# Nanobody variants against Thermincola adenylate cyclase

Target, Thermincola adenylate cyclase (possibly a single domain): MRIITSNQDVYKLALYLYELLMNQGLTKAAGMLEEVIEACWATSTEALQNHGQAFAYILQNHAEQLPETVKTAVEEAVKFIDELLNK

Starting nanobody, numbered sequentially: QVQLVETGGGLVQAGGSLRLSCATSGFEFIFYKAGWYRQAPGKERELVASISILGRTKYADSVKGRFTISRDNAKNTISLEMNSLKPDDTAVYYCNIKNAPTGESENWGQGTQVTVSS

A model of the two together, with the target as the first chain:
Amino acid sequence: MRIITSNQDVYKLALYLYELLMNQGLTKAAGMLEEVIEACWATSTEALQNHGQAFAYILQNHAEQLPETVKTAVEEAVKFIDELLNK
Amino acid sequence: QVQLVETGGGLVQAGGSLRLSCATSGFEFIFYKAGWYRQAPGKERELVASISILGRTKYADSVKGRFTISRDNAKNTISLEMNSLKPDDTAVYYCNIKNAPTGESENWGQGTQVTVSS
């Protein structure tokens, strides 16, 4: 079963990931994600692009600090966003 | 189908306290910024307090230190705890939500009257 199937799933993952990063003391990564979460985006495309960029950063720099299920969800979110935006 | 229902207004003596509540339904509340605004007779509607998606708060200078905004995402509610009330706080209070990802779903409640007597 896929974890990420809608834009709402992306946004919900971002909220969860923010709390996880803060609890682990990864404040730079959490801060980047906070800016993405709290911004007012002009379009869903902009929102998704910026969420994807933050998620990619987290995977690139902090993947080993994520529970495996969370890492999988973030990878699925990036894939979902790429597929949606490259159509 | 989006609904915002304010409760908790009323008449209170200066120095007293009130707690306003805004019950929300018909949308996914966790993705919205929220706020309380007020409008006194003959004045423009003004922001009193706001709370972001992650719970960051902002307050008008006139209420800072006396009012506290909060949100309960499990209950889909926004609250305003008002302490040390002054006659100048007399107004109709409105709750408001805004869609944070795109900004397209701004909605207002009907308002609740707060009257502070001296």

All structures and binding effects here are computed estimates that only experiments could confirm.

## Leu54 to Tyr, Thr102 to Asn

In the binder's CDR2, Leu54 packs against the target's helical Tyr18, Glu34, Ile37 and Glu38, while CDR3's Thr102 touches target Ser44. With the starting design as the baseline, these replacements lower predicted affinity. No reliable pose emerges, and either change could be responsible.

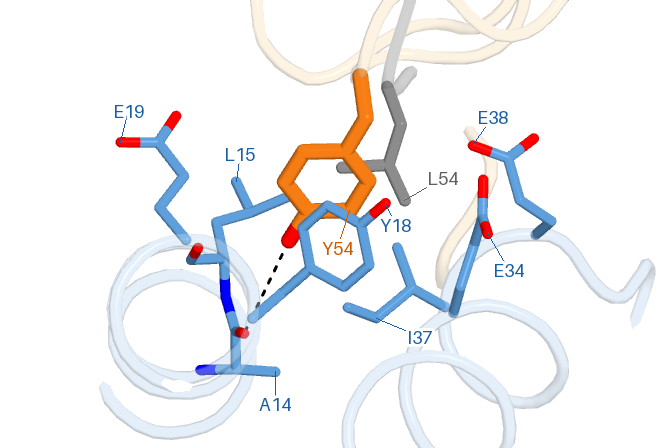
Leu54 to Tyr near Tyr18, Glu34, Ile37 and Glu38, with the old side chain gray, the new one orange and target residues blue. In every panel, a dashed line is a polar contact in that particular model; the text counts only contacts that most of the models share.

## Leu54 to Tyr

Here only Leu54 changes, including its backbone hydrogen bond to target Glu38 among the contacts at stake. The replacement appears detrimental to predicted binding. The complex cannot be placed confidently; a rigid, hydroxyl-bearing ring probably fits poorly where leucine nestles between Tyr18 and Ile37.

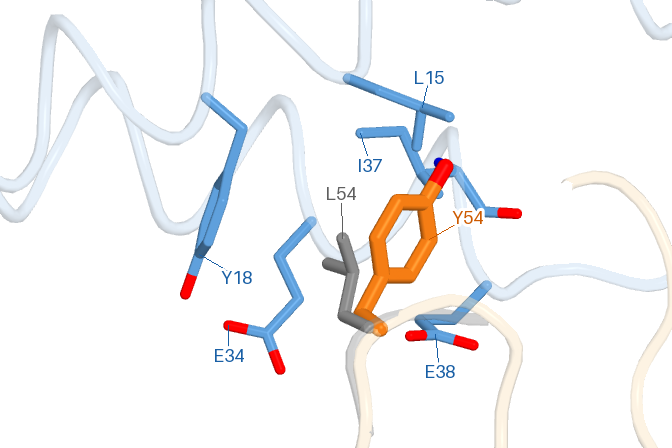
Leu54 to Tyr, overlaid on the earlier pose near Tyr18 and Ile37.

## Glu28 to Leu, Leu54 to Arg, Arg56 to Pro

CDR1's Glu28 grazes target Gln8 and Lys12. Beside Leu54, CDR2's Arg56 hydrogen-bonds to target Tyr18 and salt-bridges Glu34. Due to these replacements, the modelled interaction is undermined. The pose is uncertain, perhaps because leucine's packing and the salt bridge are given up together.

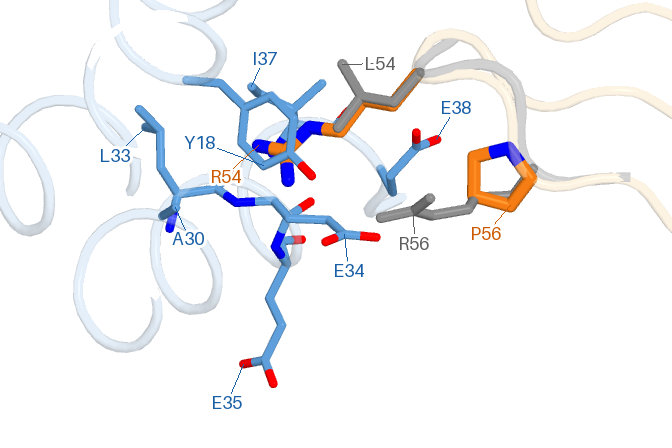
Leu54 to Arg and Arg56 to Pro, overlaid on the earlier pose near Tyr18 and Glu34.

## Phe31 to Leu, Ser52 to Gly

CDR1's Phe31 rests on the target helix carrying Gln8, Tyr11 and Lys12, and CDR2's Ser52 hydrogen-bonds to target Glu38. This pair raises predicted affinity sharply and becomes the running best.

Leu31 keeps the same partners, while Gly52 only brushes Glu38. Binder Lys33 gains a hydrogen bond to the Ala39 backbone, Ile53 reaches Leu15, and the Gly55 backbone bonds to Glu38. Smaller side chains may let the loops settle closer, though neither replacement can be credited alone.

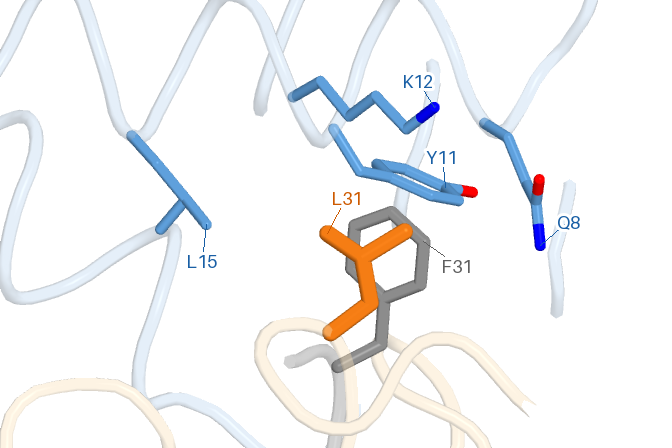
Phe31 to Leu beside Gln8, Tyr11, Lys12 and Leu15.

## Gly52 to Phe, Pro101 to Ala

Gly52 skims target Glu38. CDR3's Pro101 contacts target Tyr11, Trp41 and Ala47, with a backbone-to-backbone hydrogen bond to Trp41. The pair appears inconsequential for predicted binding and is not kept. Phe52 and Ile53 now pack on Glu38, perhaps offsetting losses: Ala101 retains only Tyr11, and the new Lys33 and Gly55 bonds disappear.

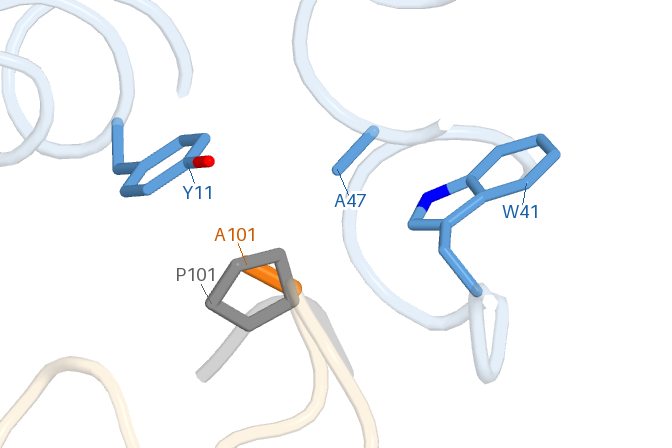
Pro101 to Ala near Tyr11, Trp41 and Ala47.

## Leu31 to Phe, Pro101 to Tyr

Leu31 lies against target Gln8, Tyr11 and Lys12, and Pro101 against Tyr11, Trp41 and Ala47. With both replaced, the modelled interaction is essentially undisturbed, so the running best stands. Phe31 keeps leucine's partners, and Tyr101 trades Trp41 for His51. Both sites apparently have room for a ring.

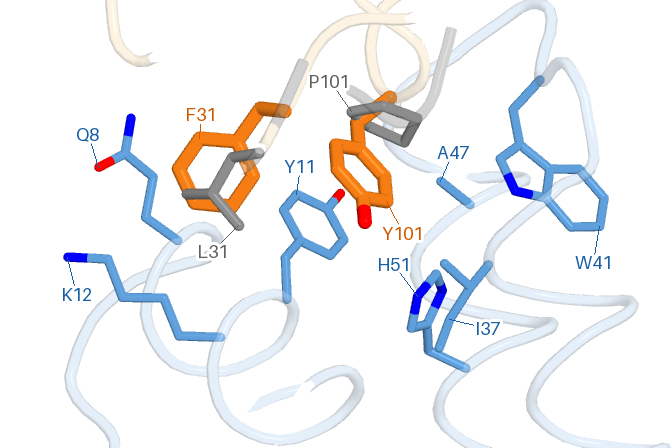
Pro101 to Tyr and Leu31 to Phe near Gln8, Tyr11, Trp41 and His51.

## Ile30 to Met, Arg56 to Lys, Ala100 to Pro

CDR1's Ile30 packs on target Leu15, Arg56 salt-bridges Glu34 and Glu35, and CDR3's Ala100 has no lasting contact. These replacements keep predicted affinity near baseline and are set aside. Met30, Lys56 and Pro100 only graze Leu15, Glu34 and Tyr11, respectively. The thinner contacts do not explain the steady result.

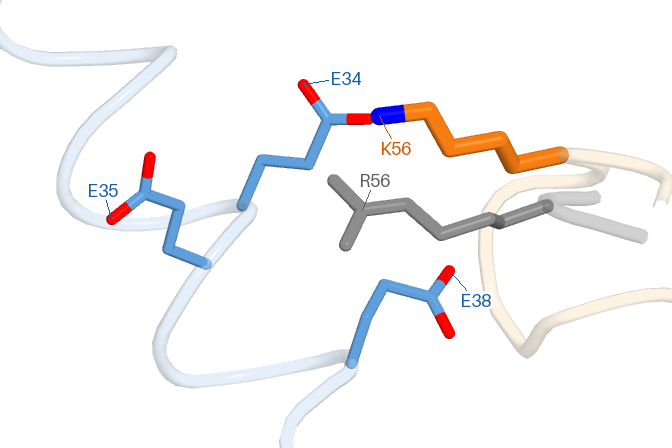
Arg56 to Lys near Glu34, Glu35 and Glu38.

## Ile53 to Pro, Leu54 to Glu, Arg56 to Gly

CDR2's Ile53 packs on target Leu15 and Ile37. Like Leu54, it bonds to Glu38 through its backbone, while Arg56 pairs with Glu34 and Glu35. The combination appears severely detrimental to predicted binding, leaving no credible pose. Proline lacks a backbone NH to donate, and adding glutamate while removing arginine probably repels this acidic helix.

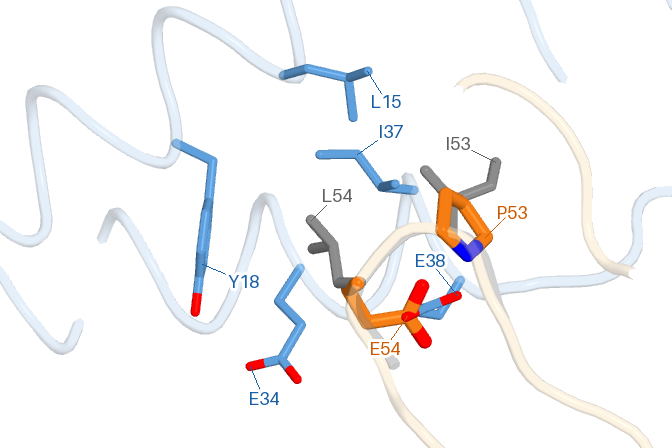
Leu54 to Glu and Ile53 to Pro, overlaid on the earlier pose near Ile37 and Glu38.

## Ile30 to Val, Arg56 to Tyr

Ile30 touches target Leu15, and Arg56 faces Glu34, Glu35 and Glu38. Due to this pair, the modelled interaction is badly undermined. No dependable pose is found. Tyrosine cannot form salt bridges, a plausible cause, though the shorter valine may contribute.

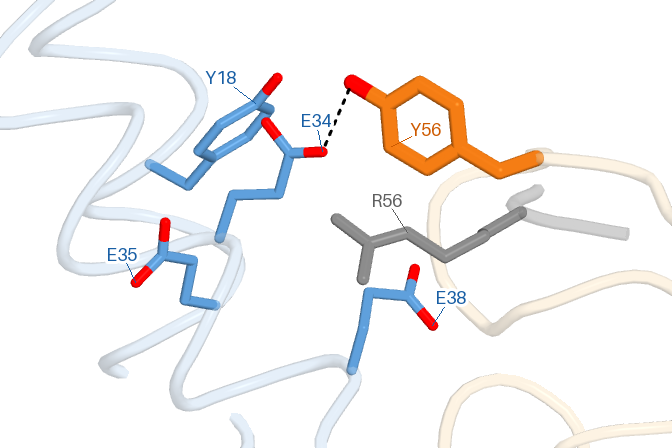
Arg56 to Tyr near Tyr18, Glu34, Glu35 and Glu38.

## Gly52 to Ser, Arg56 to Lys, Asn99 to Asp

Gly52 brushes target Glu38, Arg56 bridges to Glu34 and Glu35, and CDR3's Asn99 makes no steady contact. Together the replacements raise predicted affinity and give the new running best.

Ser52 recovers its hydrogen bond to Glu38, Lys56 packs on and salt-bridges Glu34, and Asp99 has no steady partner. A hydroxyl and a positive charge plausibly suit these glutamates. However, Lys33 and Ile53 lose their hydrogen bonds, so contacts only partly explain the gain.

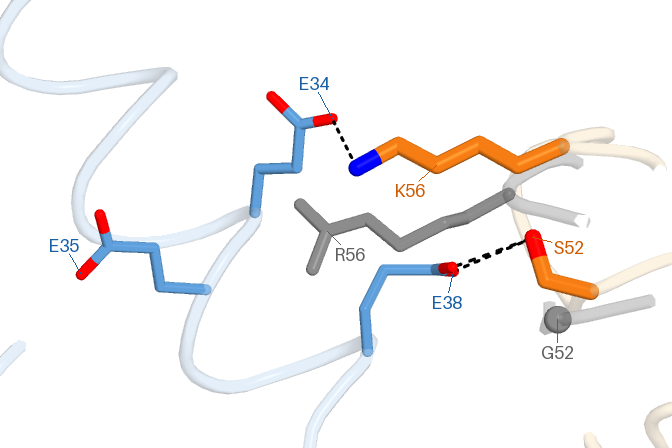
Arg56 to Lys and Gly52 to Ser near Glu34, Glu35 and Glu38.

## Glu28 to Asp, Pro101 to Tyr

Glu28 now salt-bridges target Lys12, while Pro101 touches Tyr11 and bonds to the Trp41 backbone. The pair appears inconsequential for predicted binding and is dropped. Asp28 preserves the bridge, Tyr101 contacts Tyr11 and His51, and binder Ala100 takes over the Trp41 bond, which may compensate.

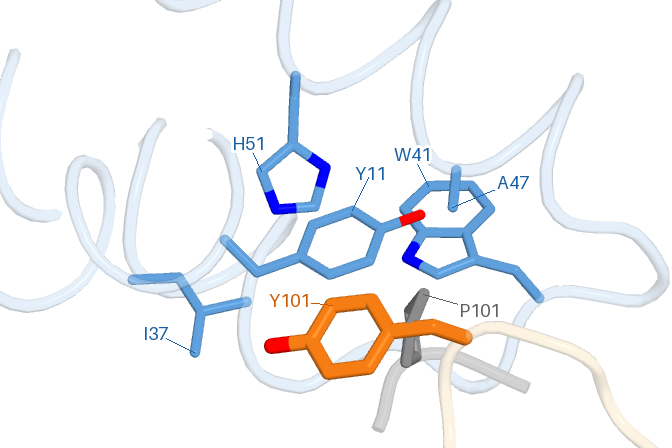
Pro101 to Tyr near Tyr11, Trp41 and His51.

## Ser52 to His, Thr102 to Ser

Ser52 bonds to target Glu38, and Thr102 packs on Trp41 and Thr43 in a target loop. With these replacements, the modelled interaction is greatly weakened. The pose is unresolved, so a changed hydrogen-bond geometry and a lost methyl group both remain possible causes.

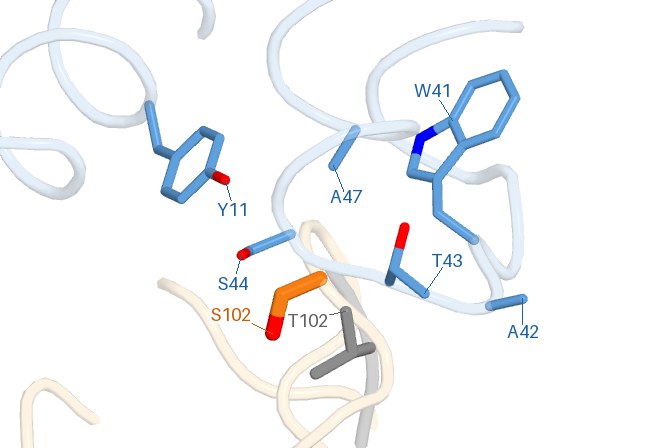
Thr102 to Ser near Trp41, Thr43 and Ser44.

## Leu54 to Arg, Pro101 to Glu

Leu54 sits among target Tyr18, Glu34, Ile37 and Glu38, and Pro101 lies on Tyr11. Against the running best, this pair lowers predicted affinity steeply. No trustworthy pose remains. Burying charges at two packing sites is probably costly, even with glutamates near the arginine.

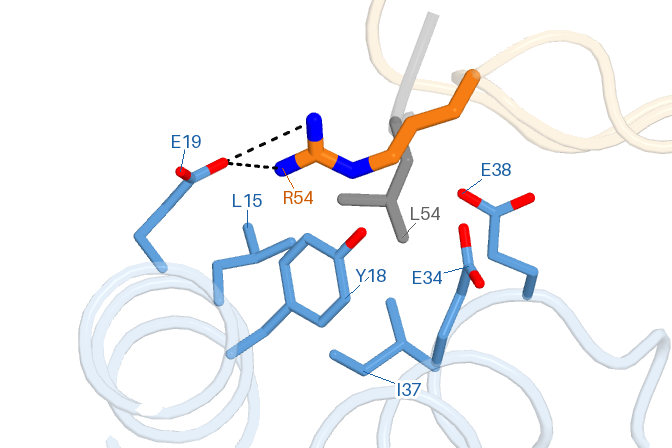
Leu54 to Arg near Tyr18, Glu34, Ile37 and Glu38.

## Leu31 to Gly, Ser52 to Gly, Pro101 to Ile

Leu31 and Pro101 both touch target Tyr11, and Ser52 bonds to Glu38. The trio appears highly detrimental to predicted binding, with no settled pose. Gly52 was tolerated earlier, so suspicion falls more on the missing side chain at 31 or the isoleucine.

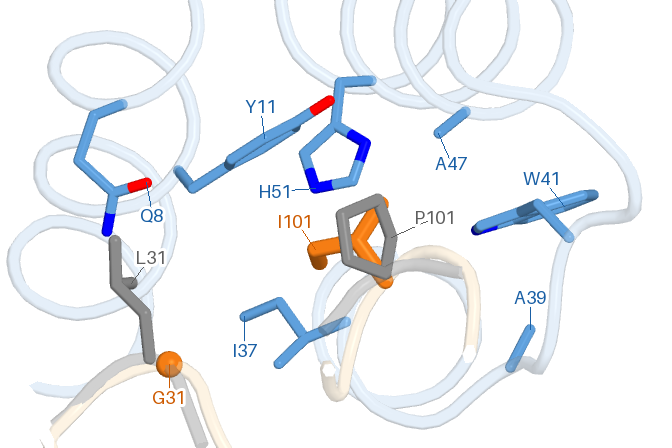
Pro101 to Ile and Leu31 to Gly near Gln8, Tyr11 and Trp41.

## Ala100 to Pro

Ala100 has no persistent target contact. Due to this replacement, the modelled interaction is reinforced, and the variant becomes the running best. Pro100 has no steady partner either, but Pro101 gains target Ser44 and Ile53 regains its backbone bond to Glu38. Proline may stiffen CDR3 in a useful shape, although it brought no net gain alongside other replacements earlier.

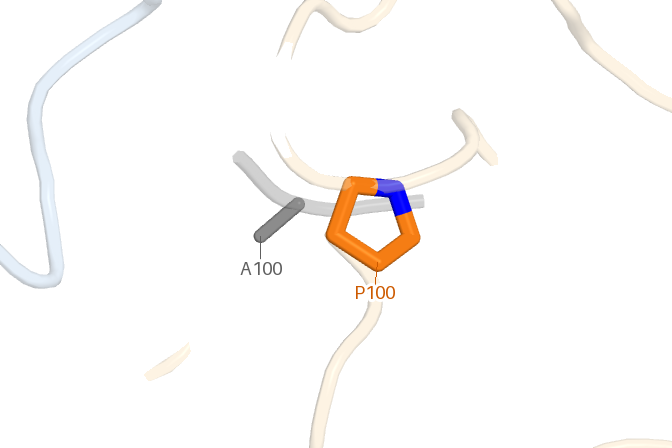
Ala100 to Pro, with no target residue close enough to draw.

## Pro101 to Ile

Pro101 packs on target Tyr11, Ser44 and Ala47 and bonds to the Trp41 backbone. The replacement lowers predicted affinity. Ile101 keeps that bond and packs on Tyr11, Trp41 and Thr43, but Thr102 loses its hold on the latter two. The branched side chain may displace its neighbor.

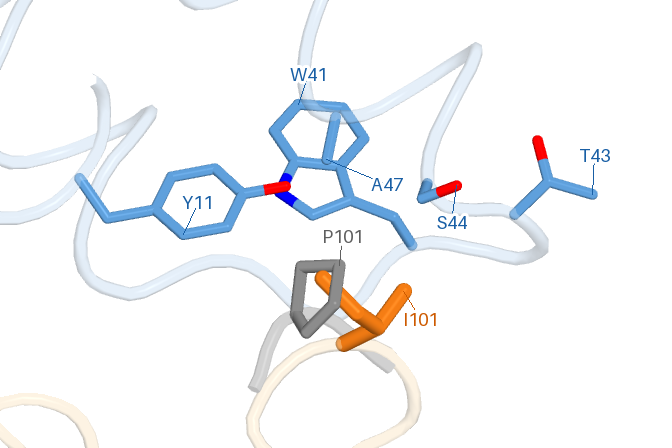
Pro101 to Ile near Tyr11, Trp41 and Thr43.

## Ser52 to Val, Leu54 to Tyr

Both Ser52 and Leu54 hydrogen-bond to target Glu38, and Leu54 also packs between Tyr18 and Ile37. The pair appears very damaging to predicted binding, and the pose is indeterminate. Tyr54 was already unfavorable alone; losing the serine hydroxyl may compound that.

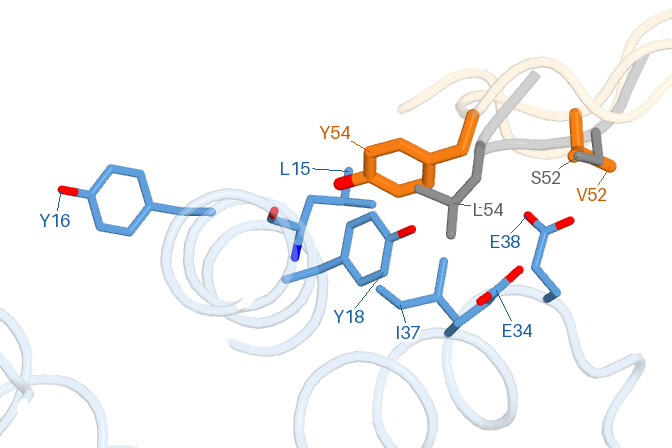
Leu54 to Tyr and Ser52 to Val, overlaid on the earlier pose near Tyr18 and Glu38.

## Leu31 to Asp, Ser52 to Asp, Leu54 to Lys

The leucines pack around target Tyr11 and Tyr18, respectively, while Ser52 bonds to Glu38. Due to these replacements, the modelled interaction is severely undermined. No convincing pose forms, probably because two hydrophobic contacts become charged and Asp52 would face another carboxylate.

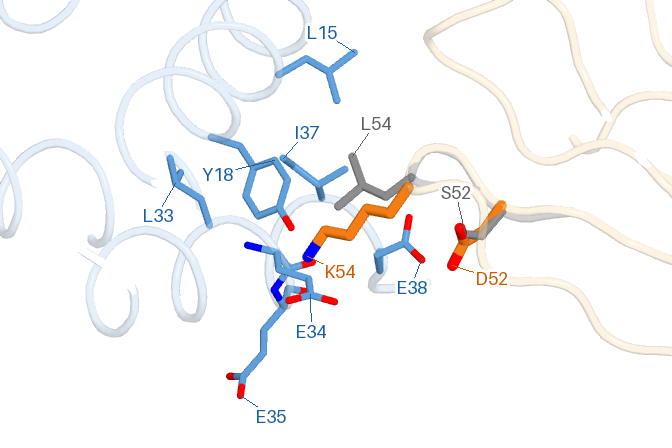
Leu54 to Lys and Ser52 to Asp, overlaid on the earlier pose near Glu34 and Glu38.

## Thr102 to Ser

Thr102 rests on target Trp41 and Thr43. With the running best as the baseline, serine lowers predicted affinity sharply. Ser102 merely skims Cys40, Trp41 and Ala42, and Pro101 loses its backbone bond to Trp41. Threonine's methyl group likely helps seat CDR3 on this loop, and its loss could also explain the earlier result with His52.

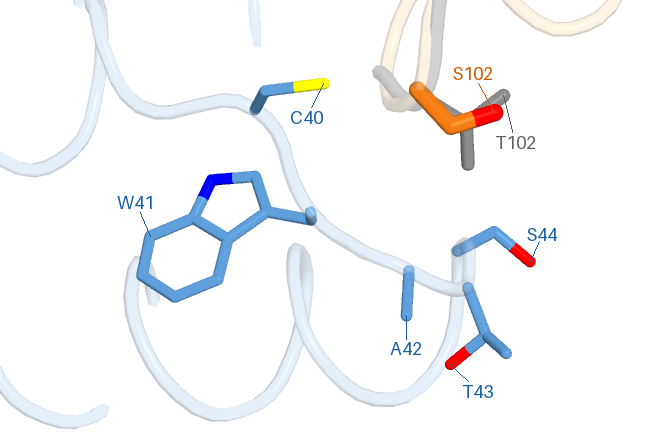
Thr102 to Ser near Cys40, Trp41, Ala42 and Thr43.

## What the target wants from a binder

The best design overall: QVQLVETGGGLVQAGGSLRLSCATSGFEFILYKAGWYRQAPGKERELVASISILGKTKYADSVKGRFTISRDNAKNTISLEMNSLKPDDTAVYYCNIKDPPTGESENWGQGTQVTVSS

It carries Phe31 to Leu, Arg56 to Lys, Asn99 to Asp and Ala100 to Pro. Its interface is confidently modelled, and its predicted binding is far better than the starting design's.

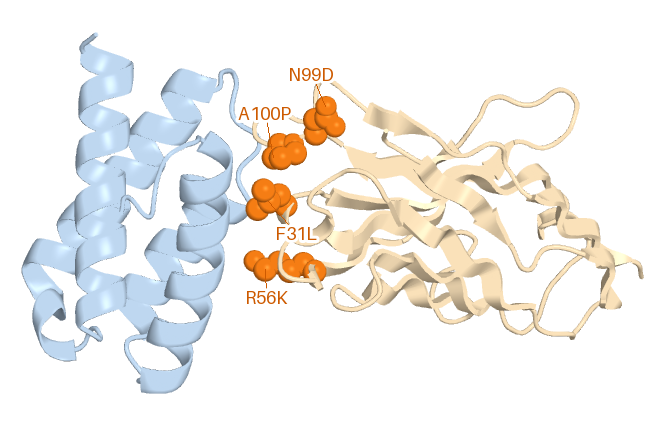
The final complex, with the target pale blue, the binder pale orange and changed side chains as orange spheres.

The predictions favor hydrophobic side chains at binder positions 30, 31, 53 and 54, covering the target's Tyr11, Leu15, Tyr18 and Ile37. Leucine is preferred at 54, where every variant with tyrosine or a charge fares worse. Target Glu38 takes hydrogen bonds from Ser52 and the backbone at 53 and 54, though position 52 also tolerates glycine or phenylalanine in some combinations. Lysine or arginine at 56 complements Glu34, and an acidic residue at 28 suits Lys12.

In CDR3, the predictions favor Pro100 for shape, Pro101 against Tyr11 and the Trp41 backbone, and Thr102 on Trp41 and Thr43. They argue against isoleucine at 101 and serine at 102 and, from combined replacements only, against losing the positive charge at 56 or putting charges at 31 and 101.